A minibinder against a DUF86 domain-containing protein from Flavobacteriales

Target sequence: MKNNTKIFLLHILESIEKLEEITATTSKNQFLENWIIQDAILKNFIVIGEAVANIDEEIKQKYSSVNWRGAKSMRNFIVHEYFSVDLNFVWETILETIPSFKKDLSTIIKDFD

Starting binder sequence: PLSFLGMTILLKSAIYLRENGFSEEEADDILRRLKATLEQIEAENGQLGSPDASADEVIDAGMDILKEIINQ

This is the structural model for those sequences.
């Protein structure tokens, strides 16, 4: 049970690192104009939210300051509204929201060690 | 900076405004005001909504704030 949670946390961090790599090597204009980059970014948000759904509720309660609900909700929105999503806000989420989420998850992983 | 829940409210609000006939300029103004309001709430309370509330409940409350802004 604990080992499974750590595996999902590491999957989330891996997807976050892919998002960071894309934004480090791609401009916002390239993202807005390139469907391949759009799908890569949206897919990683979906992966993050799916992995969050597999984390034990006990862990989510212990680390209740982490926005677990929000990550799952954003995935649910993207899956249902994939072709309608406002890409500007998706890009903003990577720059404004992901860094604090990454920091929170890194702290949890250290506690498992 | 805005949480995942705050960003989800903005994404849903953008669809709502488009579906209800707001111009791009009107929608941009309303969304900017909504984002600022949500950021203020998160800064003051540390989060959006009660810790006990479901994500859907928090998002619905966010949509109520959107509608208040529209009616100003």

All structures and changes in binding described here come from computational prediction, not from laboratory measurement.

Trial 1. The starting design, which serves as the reference, receives the replacements F4Y and A55L. F4, in the binder's first helix, lies against target F45, G70, A71, M74, T93, T97, I98 and F101, while A55, in the third helix, touches target R69. The pair is predicted to weaken binding greatly. The model cannot place the variant reliably. Tyrosine may bring a hydroxyl into a largely nonpolar pocket, or leucine may crowd R69.

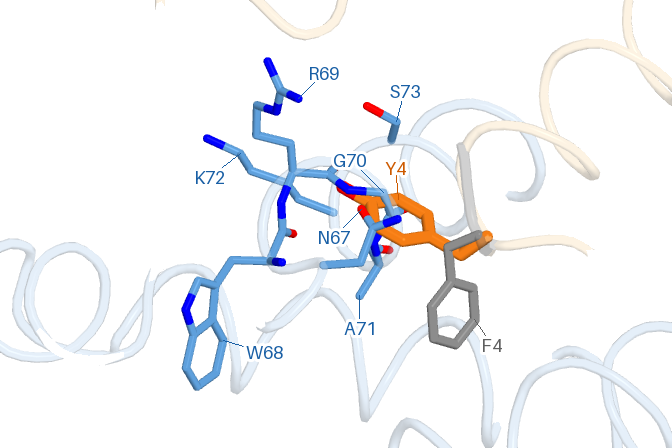
F4Y overlaid on the reference pose near target N67, G70 and A71, with the old side chain gray, the new one orange and target residues blue. Only one of the repeated predictions is pictured each time, with dashes for its possible hydrogen bonds; the text goes by what most predictions agree on, which may be fewer bonds.

Trial 2. T8M and K12F both alter the first helix. T8 grazes target G70, S73, M74 and F77, and K12 just reaches F77. By the model, the variant is far less likely to bind. No dependable complex emerges, so the cause is uncertain, but the narrow space beside the target may not admit one or both of the bulkier side chains.

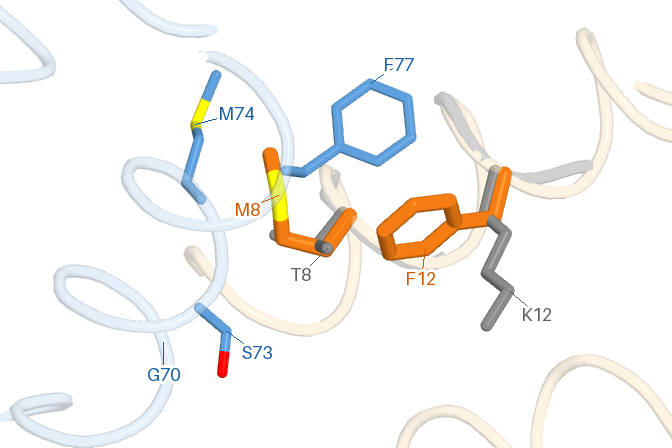
T8M and K12F overlaid on the reference pose, with target G70, S73, M74 and F77.

Trial 3. The replacements are M7F in the first helix and S54T in the loop before the third. M7 rests on target E92, T93 and E96, whereas S54 only brushes target R69. The predicted effect is strongly positive, and the variant becomes the reference. F7 keeps the methionine's partners and adds target F89; T54 remains marginal, and binder S3 loses its hydrogen bond to target N67. Packing between the aromatic rings of F7 and F89 is a plausible source of the gain, although neither replacement is tested alone.

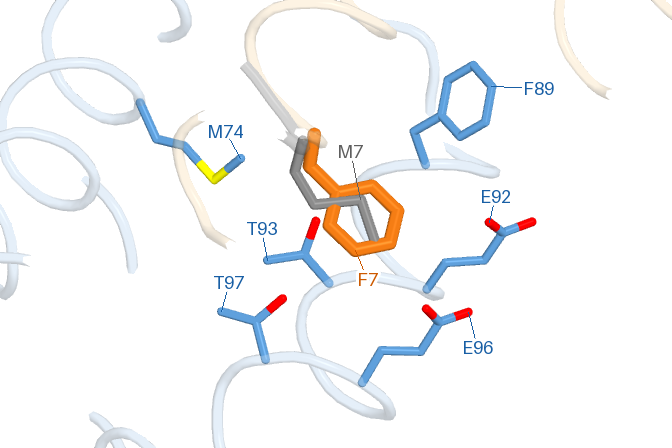
M7F with target F89, E92, T93 and E96.

Trial 4. L2H is combined with K12L. L2, in the opening loop, makes a backbone hydrogen bond to target T97, and in the present reference K12 lies against target F77. The variant underperforms badly in silico. Its position on the target is unresolved. Histidine could in principle keep a backbone bond, and leucine could meet an aromatic ring, so the earlier contacts do not explain the loss.

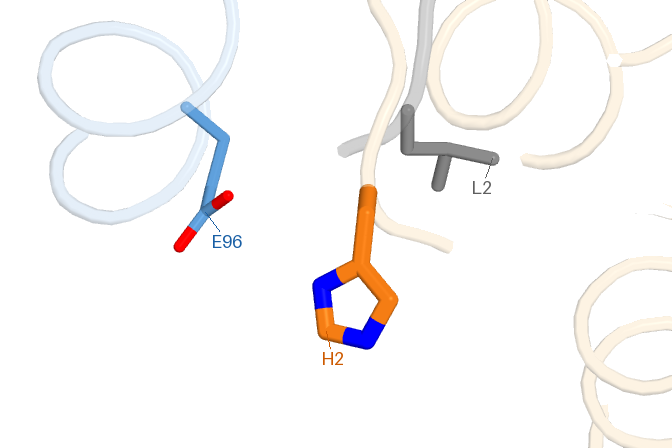
L2H near target E96.

Trial 5. F4V and L10I introduce side chains branched at the beta carbon into the first helix. F4 occupies the pocket around target M74 and F101, and L10 touches target F89. Binding is predicted to weaken sharply. There is no trustworthy structure to inspect, but valine is probably too short to fill the pocket, and such branching generally favors a helix less than leucine does.

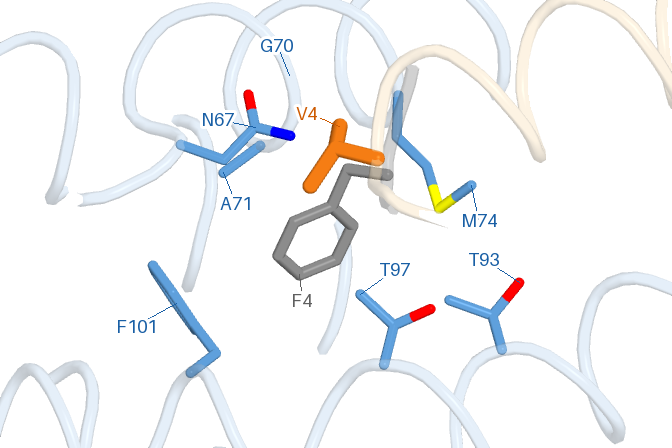
F4V overlaid on the reference pose, with target G70, A71, M74 and F101.

Trial 6. F4Y returns, now with L5F. Beside the pocket that holds F4, binder L5 rests on target R69 and G70. The predicted effect is strongly negative. Again the model finds no convincing arrangement. The shared tyrosine makes its hydroxyl a suspect here and in trial 1, though a ring at position 5 might also fit poorly so close to the target backbone.

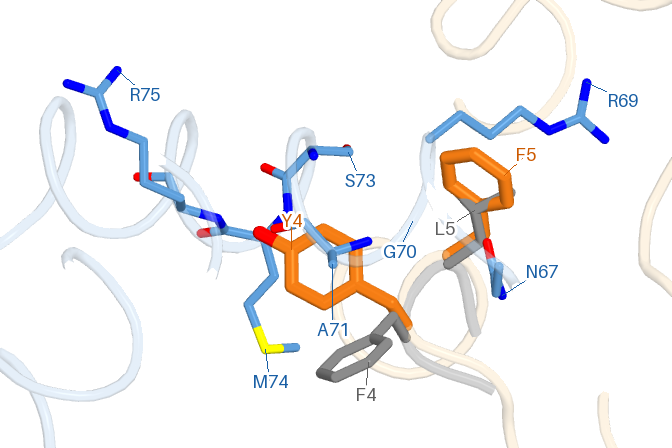
F4Y and L5F overlaid on the reference pose, with target R69, G70, A71 and M74.

Trial 7. The single replacement L11M changes a first-helix residue that contacts target F77, V85, D86 and F89. It is predicted to strengthen binding, and the variant becomes the reference, retaining M7F and S54T. M11 keeps F77, V85 and F89 but exchanges the acidic D86 for the nonpolar V90. Elsewhere, binder T8 settles against target F77, and F4 loses touch with target F45. The flexible, unbranched methionine probably conforms better to this hydrophobic patch.

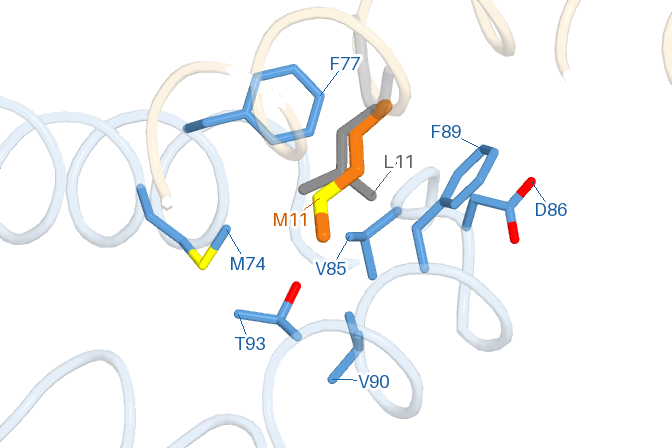
L11M with target F77, V85, D86, F89 and V90.

Trial 8. L2F enlarges the residue whose backbone bonds to target T97, and L31V shortens a second-helix residue that touches target F89. The variant is less likely to bind, by the model. Both interactions survive, but binder M11 no longer reaches target V90. A smaller residue at position 31 may give less support to the packing around F89, although a contribution from F2 cannot be excluded.

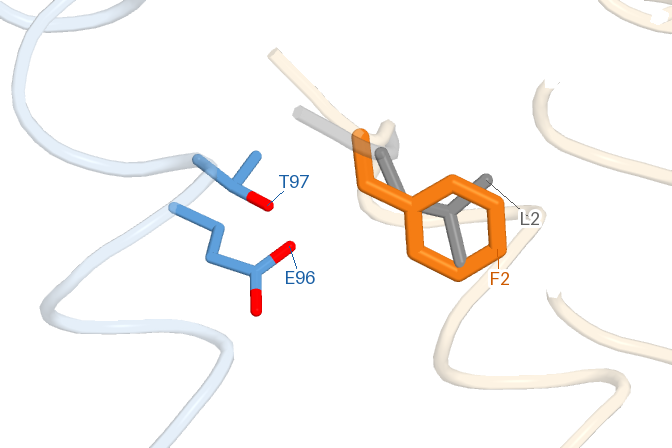
L2F with target E96 and T97.

Trial 9. M11I is paired with I59H. M11 sits among target F77, V85, F89 and V90, while I59, in the third helix, makes only glancing contact with target S73. In silico, the variant underperforms the reference by a wide margin. No reliable binding mode is found. Isoleucine may lack the reach and flexibility of methionine, or the more polar histidine may disturb the binder's own packing.

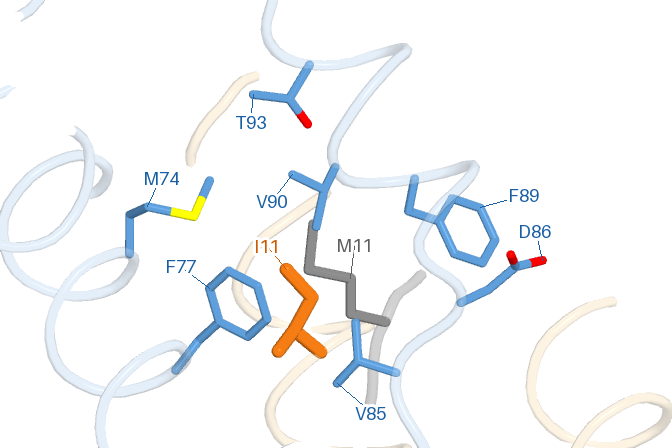
M11I with target F77, V85, F89 and V90.

Trial 10. F4Q and E39L change an aromatic and an acidic residue. F4 contacts target G70, A71, M74, T93, T97, I98 and F101; E39, in the second helix, lies near the like-charged target E96. Together they are predicted to weaken binding severely. The placement of the variant is uncertain. Any relief of charge repulsion is probably outweighed by putting a polar amide in the hydrophobic pocket.

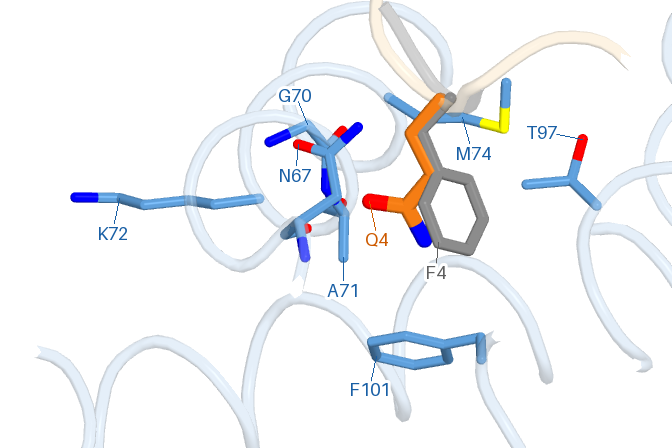
F4Q overlaid on the reference pose, with target G70, A71, M74 and F101.

Trial 11. Leucine enters at two sites, through F4L and A53L. F4 fills the pocket beside target M74, and the loop residue A53 makes a backbone hydrogen bond to target R69. The model rates binding as much less likely. L53 preserves that bond, but L4 retains only target G70, A71, T97 and F101, losing M74, T93 and I98. Binder T8 and K12 also lose target F77, and M11 loses target V85. An underfilled pocket may loosen the seating of the whole first helix.

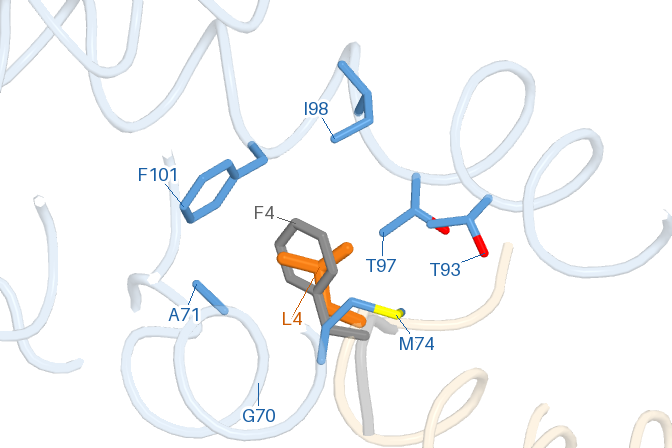
F4L with target G70, A71, M74, T93, T97, I98 and F101.

Trial 12. F4W enlarges the pocket residue, while I15A trims a first-helix side chain that meets target F77, E81 and S84. The predicted effect is negative and large. W4 keeps every partner of F4 and adds target F45, I48 and N67, but A15 makes no lasting contact and binder M11 loses target V85. Either the loss of I15 or displacement of the helix by tryptophan could be responsible. Wider contact at one site does not ensure a better interface.

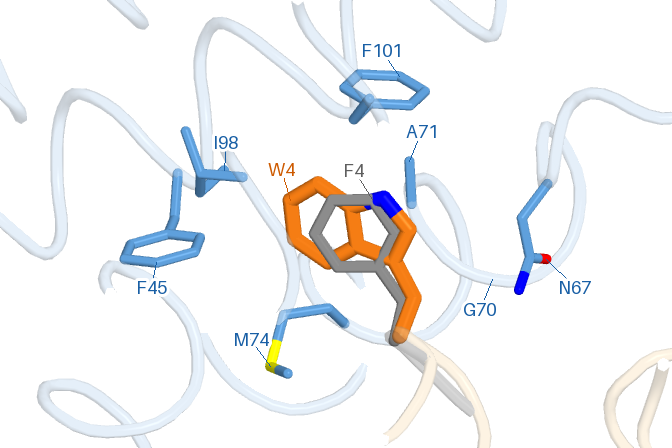
F4W with target F45, N67, M74, I98 and F101.

Trial 13. The next pair is F4T and K12Y, replacing the ring beside target M74 and F101 and the lysine against target F77. This variant falls far below the reference in silico. The model leaves its orientation unsettled. Threonine, small and partly polar, probably leaves much of the pocket empty, and the separate effect of Y12 is unknown.

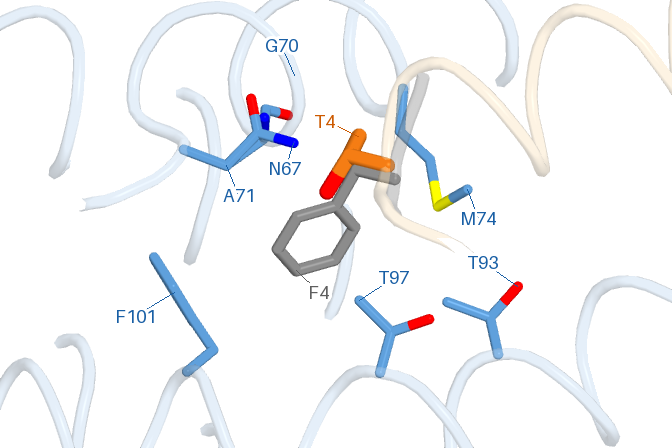
F4T overlaid on the reference pose, with target G70, A71, M74 and F101.

Trial 14. F4I and F7N act on the same face of the first helix, where F4 enters the pocket and F7 covers target F89, E92, T93 and E96. Much weaker binding is predicted. No credible complex forms in the model, plausibly because neither isoleucine nor the small, polar asparagine reproduces the broad packing surface of a ring.

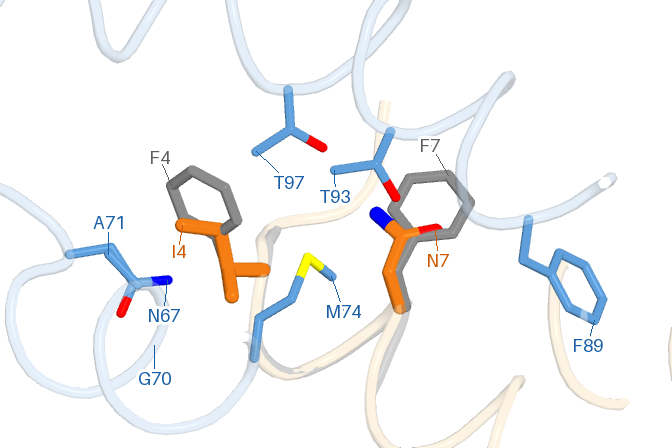
F4I and F7N overlaid on the reference pose, with target A71, M74, F89 and T93.

Trial 15. F7T is made alone, at the residue spanning target F89, E92, T93 and E96. By the model, binding becomes far less likely. The variant has no well-defined placement, and here the loss belongs to one replacement. Together with the results for methionine and asparagine, this suggests that position 7 needs a large nonpolar side chain, preferably one that reaches F89.

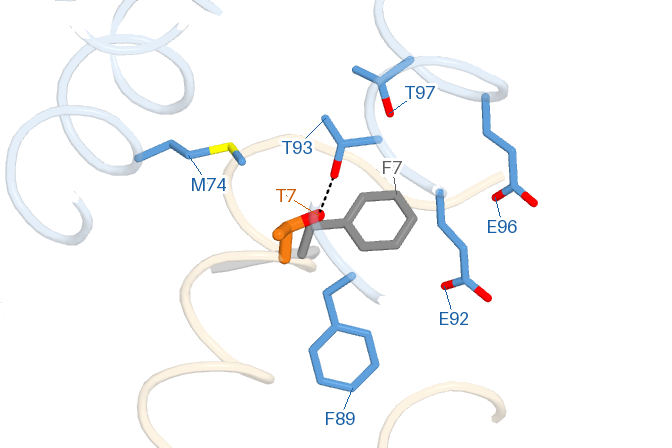
F7T with target F89, E92, T93 and E96.

Trial 16. L2H is joined by L5V. The backbone of L2 bonds to target T97, and L5 lies over target R69 and G70. The pair is predicted to weaken binding substantially. The model offers no firm structure. Valine may cover too little of the target, but histidine, shared with trial 4, could equally be the cause.

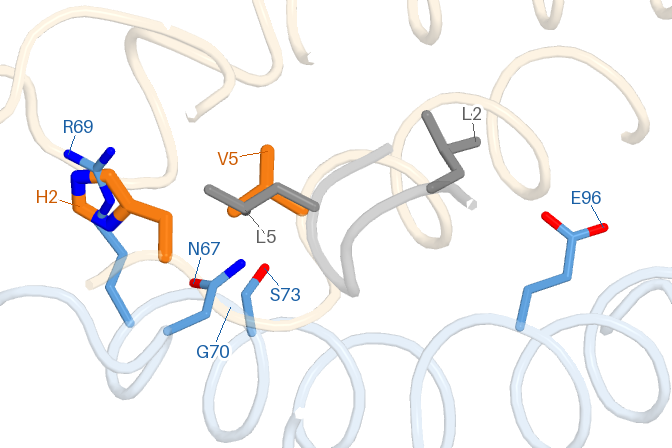
L2H and L5V overlaid on the reference pose, with target R69, G70 and E96.

The best design is the reference from trial 7, carrying M7F, L11M and S54T. It has a confidently modelled interface and is predicted to bind far better than the starting design.

Final binder sequence: PLSFLGFTILMKSAIYLRENGFSEEEADDILRRLKATLEQIEAENGQLGSPDATADEVIDAGMDILKEIINQ

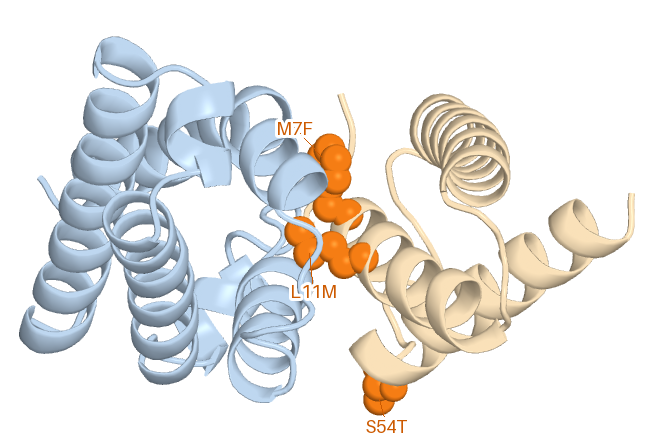
The final complex, with the target pale blue, the binder pale orange and the side chains that differ from the start as orange spheres.

The predictions favor a binder whose first helix presents closely fitted hydrophobic side chains. Phenylalanine is favored at position 4, in the pocket around target G70, A71, M74, I98 and F101; every alternative tried fares much worse, though always alongside a second replacement. The most direct evidence supports phenylalanine at position 7, against target F89 and T93, and methionine at position 11, among target F77, V85, F89 and V90.

Around this core, the favored design keeps binder L5 on target R69 and G70, T8, K12 and I15 on target F77, and L10 and L31 on target F89. Binder K35 forms salt bridges with target E92 and E96, and backbone hydrogen bonds link binder L2 to target T97 and binder L48, S50 and A53 to target R69. The predictions argue against small or polar residues at positions 4 and 7 and, less conclusively, against shortening the supporting hydrophobic residues or adding bulk at positions 8 and 12.